# Side-chain swaps in an antibody Fv directed at a bacterial acylphosphatase

Target, a bacterial acylphosphatase: MSATRTVSVIITGRVQGVSYRAWTQAEARVRGLSGFVRNQDDGSVEALFSGPAEVVDQMVALCRSGPPSARVSDISVREGGDPPDTSQFEVLRR

Starting antibody Fv: VH: QVQLQQSGPRLVRPSQTLSLTCAISGDSVSNTASIWSWIRQSPSRGLEWLGRTNYFNKWRNDYAVSVKSRITVNPDTSRNQFTLQLNSVTPEDTALYYCARDPYGRPGTFSFMFDYWGQGTLVTVSS VL: QSALTQPASVSGSPGQSITISCTGTSSDEDYFIGVNWYQQHPDKAPKVLLYEYSKRPSGVSSRFSGSKSGNTASLTISGLQAEDQADYHCSSYVYSVGWVFGGGTKLTVL

Predicted starting complex, target first:
Amino acid sequence: MSATRTVSVIITGRVQGVSYRAWTQAEARVRGLSGFVRNQDDGSVEALFSGPAEVVDQMVALCRSGPPSARVSDISVREGGDPPDTSQFEVLRR
Amino acid sequence: QVQLQQSGPRLVRPSQTLSLTCAISGDSVSNTASIWSWIRQSPSRGLEWLGRTNYFNKWRNDYAVSVKSRITVNPDTSRNQFTLQLNSVTPEDTALYYCARDPYGRPGTFSFMFDYWGQGTLVTVSS
Amino acid sequence: QSALTQPASVSGSPGQSITISCTGTSSDEDYFIGVNWYQQHPDKAPKVLLYEYSKRPSGVSSRFSGSKSGNTASLTISGLQAEDQADYHCSSYVYSVGWVFGGGTKLTVL
Repeated sequence: MSATRTVSVIITGRVQGVSYRAWTQAEARVRGLSGFVRNQDDGSVEALFSGPAEVVDQMVALCRSGPPSARVSDISVREGGDPPDTSQFEVLRR
Repeated sequence: QVQLQQSGPRLVRPSQTLSLTCAISGDSVSNTASIWSWIRQSPSRGLEWLGRTNYFNKWRNDYAVSVKSRITVNPDTSRNQFTLQLNSVTPEDTALYYCARDPYGRPGTFSFMFDYWGQGTLVTVSS
Repeated sequence: QSALTQPASVSGSPGQSITISCTGTSSDEDYFIGVNWYQQHPDKAPKVLLYEYSKRPSGVSSRFSGSKSGNTASLTISGLQAEDQADYHCSSYVYSVGWVFGGGTKLTVL
């Protein structure tokens, strides 16, 4: 059993309009992660992942591929942030 | 290969709990590459996903919003099966119930599909 | 209602091609992930034909093909045969809803 880890990520590239948010929610929920994913005005996707550290690491690694139509250029990862209020993983509109 | 065999009562009274069991052969309910779902079908609603369970470091569940307050899906590793409990049923819950496997694939793929299904159990909810 | 809309019925003659549509009710292209197609004969459980819009599992005839344009996925059955007469369902994961199926399409082979 590992400690809870919370990371914030910014994902850039061709990542909007390619089912990235729906894909992220599906994968995170299968893994029991909490947090959120949303589109940013600059074309990037922002996500927050919270859960066991090794599972969070797996999820961040998956984000480099993303859904089939995505073309990820870069992922910026910041450790920390407030754990989400809920145990669920949500798509946010803004 | 993989077979899903369903069992449970076919008649349930309104307000009671509908309980069904899906026994698995050829795979393990705790296989991390598999997600185990319940789906129902009625003439008025078509196919309707209800919920799922999967093992990933511990047991996980996800339920359709429409039934989330009434549903529980539980694994049983000792019997290699998983169950559906749907509480407080009404005649609107009358349907043909299926269990199904989603062969959750390798990371980074969309392999969310139902490749093996149980035989179906027609459950009637009436007084 | 379902987040995925299918025509209630389609028909075709043996040897023809037919197409069944599955359209999301939202214009947000991030609303779904992938589209799967299932064939269901009477009194039988559904059988997967396609996943991720167009990928065929082993053992599924190449007469079944799939495509996507915008928020519409399409199943095409070429060289229509009598045994293709069945119900066809699309499905997808829809964010904040879960896994959903379209209403189903009854294919009649004339």

The site centred on a target helix running from Tyr20 to Arg31. The light chain covered its beginning and the preceding loop, while the heavy chain surrounded Val30 near its end. Numbering is sequential along each chain and follows no antibody scheme.

All structures and outcomes here were computed, and none was confirmed by experiment. Each trial was made from, and compared with, the best design so far, called the parent.

## Trial 1: heavy-chain F56Y and light-chain S96D

Heavy-chain Phe56 lay against target Arg31 and Val55, and light-chain Ser96 hydrogen-bonded through its backbone to target Gln25. The swaps improved predicted binding and were carried forward.

Both new residues kept those contacts. Tyr56 added a hydrogen bond to target Gln58, while Asp96 added another to Gln25 and a salt bridge to target Arg29. Either set of polar contacts could explain the gain.

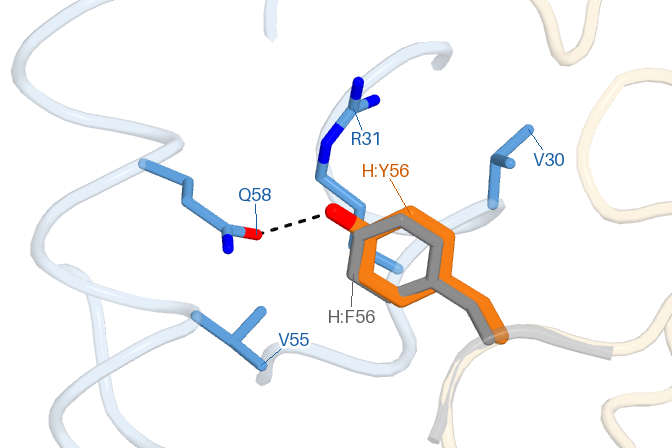
Heavy-chain F56Y, with the old side chain gray, the new one orange, and target Val30, Arg31, Val55 and Gln58 blue. In every panel, a dashed line is a polar contact in that particular model; only those that persist from model to model count as bonds in the text.

## Trial 2: heavy-chain Y104Q

Heavy-chain Tyr104 touched target Glu27 and Val30 and hydrogen-bonded to Glu27. Glutamine gave a better predicted binder, which became the parent.

Gln104 retained only the Val30 contact. Heavy-chain Phe112 now reached Glu27, and light-chain Tyr93 lost a hydrogen bond to target Gln25. The slimmer side chain may have let its neighbours settle, but the contacts offer no clear explanation.

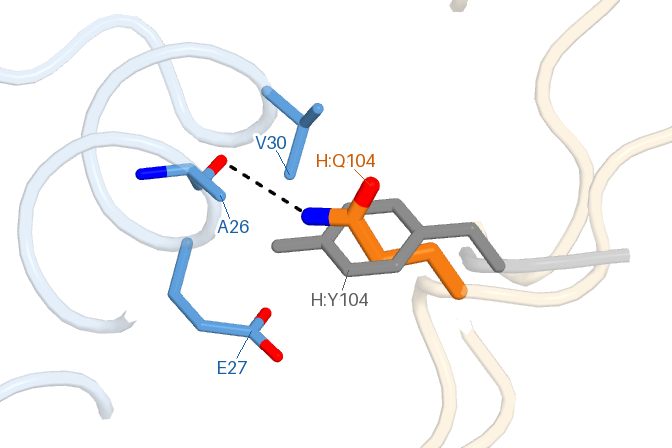
Heavy-chain Y104Q beside target Ala26, Glu27 and Val30.

## Trial 3: heavy-chain N54Y and light-chain D30G

Heavy-chain Asn54 hydrogen-bonded to the backbone of target Val30. Light-chain Asp30 bonded to the target backbone from Val18 to Tyr20 and formed a salt bridge with target Arg21. Predicted binding was greatly reduced.

The variant could not be placed reliably on the target. Glycine cannot replace a carboxylate suited to the exposed amides at a helix start, though either swap may have been responsible.

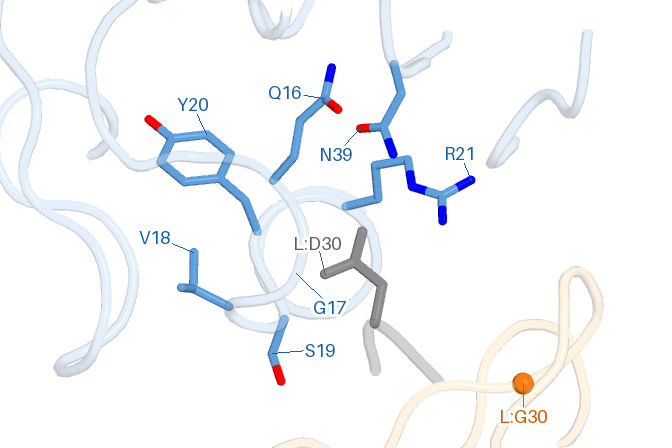
Light-chain D30G, overlaid on the parent's pose, with target Gln16 to Arg21 and Asn39.

## Trial 4: heavy-chain N54Y and G105T

Heavy-chain Asn54 bonded to the target's Val30 backbone, whereas heavy-chain Gly105 only grazed target Arg31. The result was a far poorer predicted binder.

Tyr54 touched Val30 without the hydrogen bond, and Thr105 found no lasting partner. Heavy-chain Phe110 left target Trp23 and Pro68 for Glu27 and Val30, suggesting that added bulk had rearranged CDR-H3.

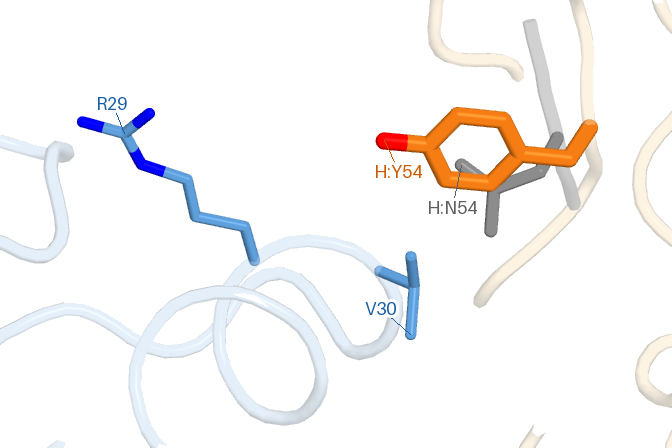
Heavy-chain N54Y beside target Arg29 and Val30.

## Trial 5: heavy-chain N54L and Q104Y

Heavy-chain Asn54 and Gln104 both met target Val30, through a hydrogen bond and packing respectively. Swapping them reduced predicted binding.

Tyr104 bonded to target Glu27 and Arg31. Leu54 rested on Val30, but heavy-chain Ile35 lost contact with it. Leucine is close to asparagine in size but lacks its amide, so the missing hydrogen bond plausibly contributed, as may the reversal of trial 2.

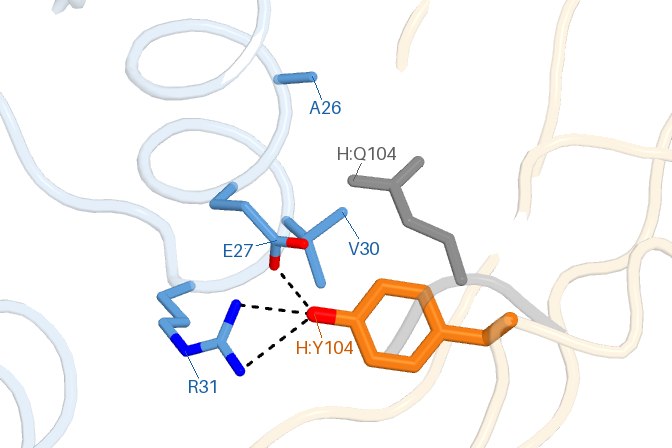
Heavy-chain Q104Y with target Ala26, Glu27, Val30 and Arg31.

## Trial 6: light-chain F32V and D96T

Light-chain Phe32 bonded through its backbone to target Ser19, while light-chain Asp96 engaged target Gln25 and Arg29. This variant was a poorer predicted binder.

Val32 preserved the backbone bond, but Thr96 made no consistent contact. Losing the aspartate's hydrogen bonds and salt bridge seems the likelier cause, although neither swap was tested alone.

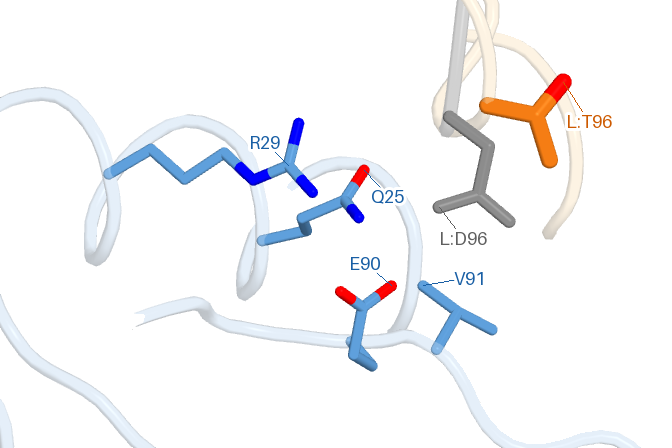
Light-chain D96T with target Gln25, Arg29, Glu90 and Val91.

## Trial 7: heavy-chain N54D and light-chain E52F

Heavy-chain Asn54 bonded to the backbone of target Val30, and light-chain Glu52 leaned on target Pro68. Together the swaps sharply reduced predicted binding.

No dependable model of the complex emerged. Aspartate cannot donate a hydrogen bond to a backbone carbonyl as asparagine can, which may have mattered, but the phenylalanine could also have interfered.

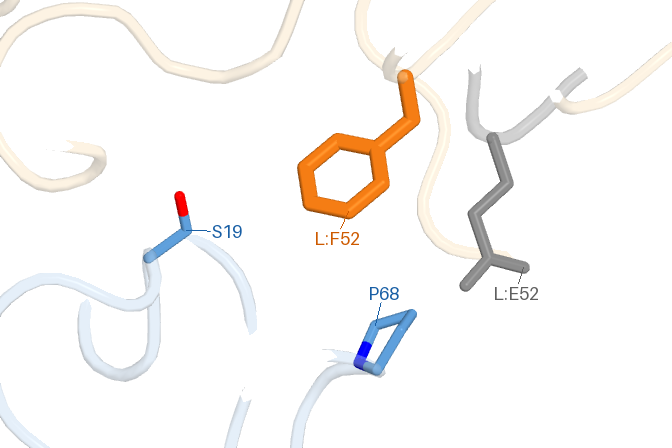
Light-chain E52F with target Ser19 and Pro68.

## Trial 8: heavy-chain R60N and F112M

Heavy-chain Arg60 lay against target Arg31 and Gly32, and heavy-chain Phe112 against target Ala26 and Glu27. Predicted binding improved, and both swaps entered the parent.

Asn60 hydrogen-bonded to the target's Val30 backbone, Met112 only brushed Ala26 and Glu27, and heavy-chain Lys58 gained contact with Gly32. A short neutral amide may suit this helix end better than a positive charge beside Arg31, though the methionine's share is unknown.

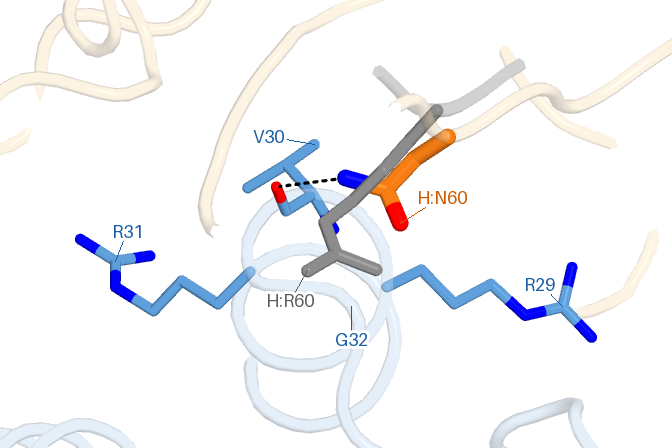
Heavy-chain R60N beside target Arg29 to Gly32.

## Trial 9: heavy-chain Y56E

Heavy-chain Tyr56 spanned target Arg31 and Val55 and hydrogen-bonded to target Gln58. With glutamate there, predicted binding was reduced.

Glu56 kept only the Arg31 contact, and heavy-chain Asn54, Lys58 and Gln104 each lost a contact too. Placing an acid near the arginine apparently could not replace the ring and its hydroxyl.

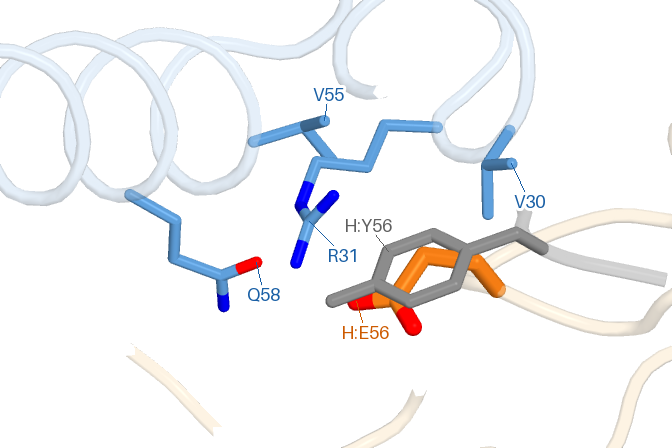
Heavy-chain Y56E with target Val30, Arg31, Val55 and Gln58.

## Trial 10: heavy-chain Y56D

The same heavy-chain tyrosine, contacting target Arg31, Val55 and Gln58, became aspartate. A poorer predicted binder resulted.

Asp56 touched only Arg31, and hydrogen bonds from heavy-chain Gln104 to target Ala26 and from light-chain Tyr95 to target Arg93 disappeared. Neither acid formed a salt bridge, suggesting that reach and nonpolar surface mattered more here than complementary charge.

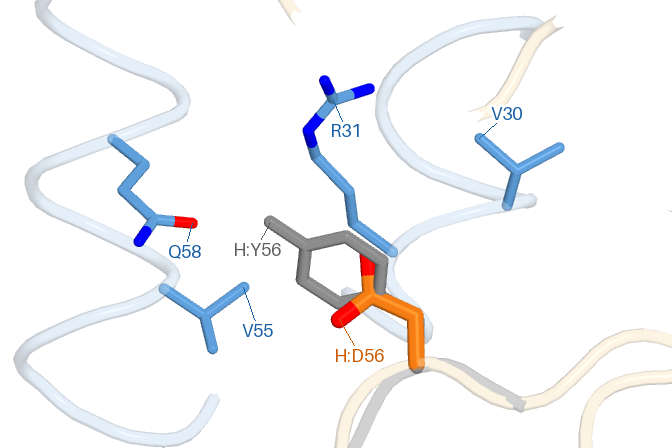
Heavy-chain Y56D with target Val30, Arg31, Val55 and Gln58.

## Trial 11: heavy-chain I35F and Y56F

Heavy-chain Ile35 rested on target Val30, while heavy-chain Tyr56 met target Arg31, Val55 and Gln58. The pair made a much poorer predicted binder.

Its position on the target was uncertain. Phenylalanine lacks the hydroxyl that reached Gln58, but the starting design had accommodated Phe56, so crowding by Phe35 is a reasonable, untested suspicion.

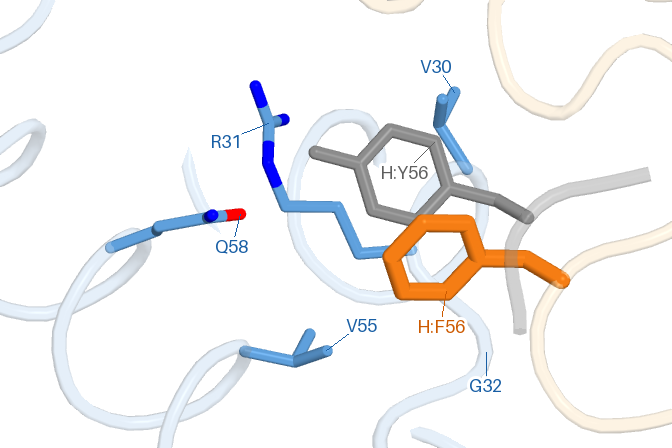
Heavy-chain Y56F with target Val30 to Gly32, Val55 and Gln58.

## Trial 12: heavy-chain Q104Y and light-chain I33L

In this parent, heavy-chain Gln104 touched target Val30 and bonded to the backbone of target Ala26. Light-chain Ile33 covered target Ala22 and Trp23. Predicted binding was essentially unchanged, and the parent stayed.

Leu33 made the same contacts, while Tyr104 traded the Ala26 bond for one to target Glu27. Glutamine's earlier advantage may have depended on its surroundings, or the leucine may have offset a loss.

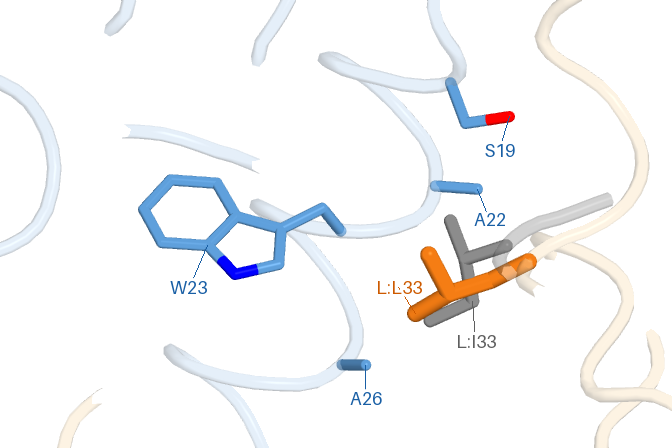
Light-chain I33L with target Ser19, Ala22, Trp23 and Ala26.

## Trial 13: heavy-chain R52W and light-chain F32L

Heavy-chain Arg52 skimmed target Ala26, Arg29 and Val30, and light-chain Phe32 bonded through its backbone to target Ser19. These swaps reduced predicted binding.

Leu32 kept that bond. Trp52 pressed against Arg29 and Val30, but heavy-chain Asn54 lost its packing there, and heavy-chain Asn60 and Gln104 lost their bonds to the target backbone. The large indole probably displaced useful neighbours.

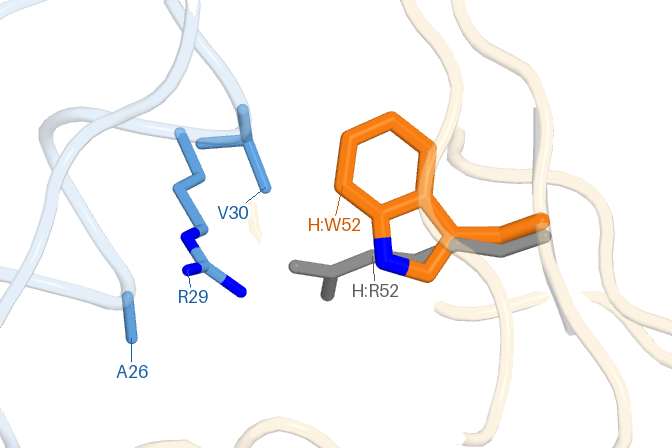
Heavy-chain R52W beside target Ala26, Arg29 and Val30.

## Trial 14: heavy-chain N54T and N57F

Heavy-chain Asn54 both touched and hydrogen-bonded to target Val30, while heavy-chain Asn57 lay on target Pro52 and Val55. The variant was a poorer predicted binder.

Thr54 kept the packing without the bond, and Phe57 met target Glu54 and Val55. The salt bridge between heavy-chain Asp62 and target Arg29 also disappeared. The missing amide at heavy-chain position 54 was again a plausible contributor.

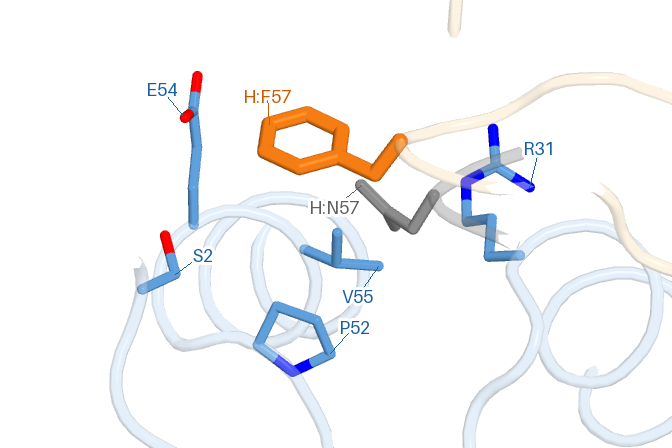
Heavy-chain N57F with target Ser2, Arg31, Pro52, Glu54 and Val55.

## Trial 15: heavy-chain K58E and light-chain Y95S

Heavy-chain Lys58 touched target Gly32. Light-chain Tyr95 contacted target Ala22, Val91 and Arg93, hydrogen-bonding to the last. Predicted binding remained about the same, so neither swap was kept.

Glu58 scarcely reached Gly32, and Ser95 retained only Ala22. Light-chain Glu29 and Asp30 gained hydrogen bonds to target Ser19 and Asn39, respectively. Those may have compensated, or the lost contacts may have contributed little.

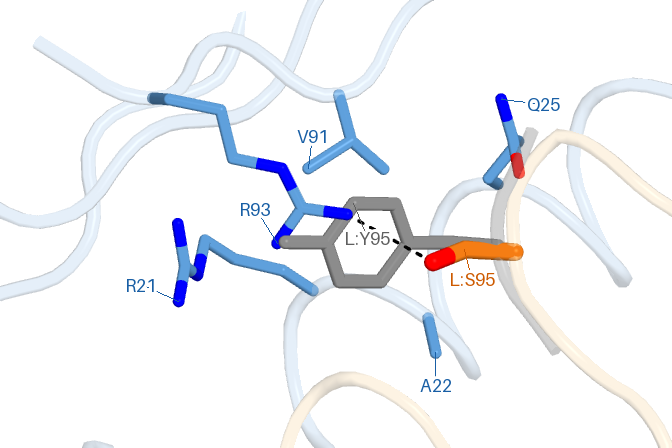
Light-chain Y95S with target Arg21, Ala22, Gln25, Val91 and Arg93.

## The resulting design and the target's preferences

The best design carried heavy-chain F56Y, R60N, Y104Q and F112M with light-chain S96D. It was a far better predicted binder than the start, with a confidently modelled interface.

Its sequence: VH: QVQLQQSGPRLVRPSQTLSLTCAISGDSVSNTASIWSWIRQSPSRGLEWLGRTNYYNKWNNDYAVSVKSRITVNPDTSRNQFTLQLNSVTPEDTALYYCARDPQGRPGTFSMMFDYWGQGTLVTVSS VL: QSALTQPASVSGSPGQSITISCTGTSSDEDYFIGVNWYQQHPDKAPKVLLYEYSKRPSGVSSRFSGSKSGNTASLTISGLQAEDQADYHCSSYVYDVGWVFGGGTKLTVL

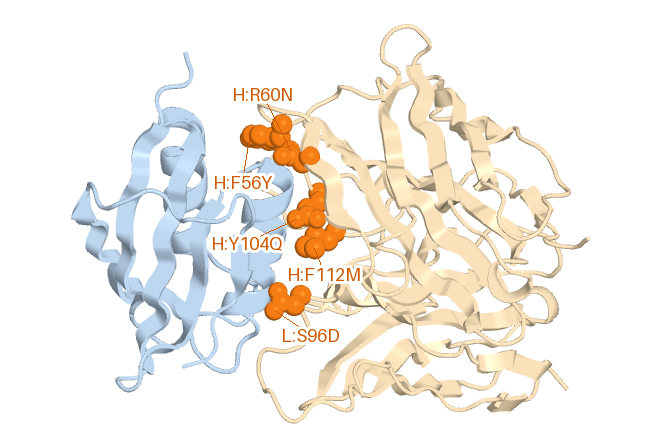
The final complex, with the target pale blue, the binder pale orange and side chains that differ from the start as orange spheres.

Around target Val30, the predictions favored neutral amides that bonded to the helix backbone: heavy-chain Asn54, Asn60 and, less consistently, Gln104. Every variant lacking Asn54 fared worse, although each carried a second swap. At heavy-chain position 56 they favored tyrosine, with its ring against target Arg31 and Val55 and its hydroxyl toward Gln58.

On the light chain, the favored designs placed Asp30 against the target's helix start and Arg21, and Asp96 against target Gln25 and Arg29. Light-chain position 33 appeared to accept isoleucine or leucine, and light-chain 95 and heavy-chain 58 also seemed tolerant.

The predictions argued against acids at heavy-chain 56. More tentatively, because the swaps were paired, they argued against removing those light-chain aspartates or crowding target Val30 with aromatic rings at heavy-chain 35, 52 or 54.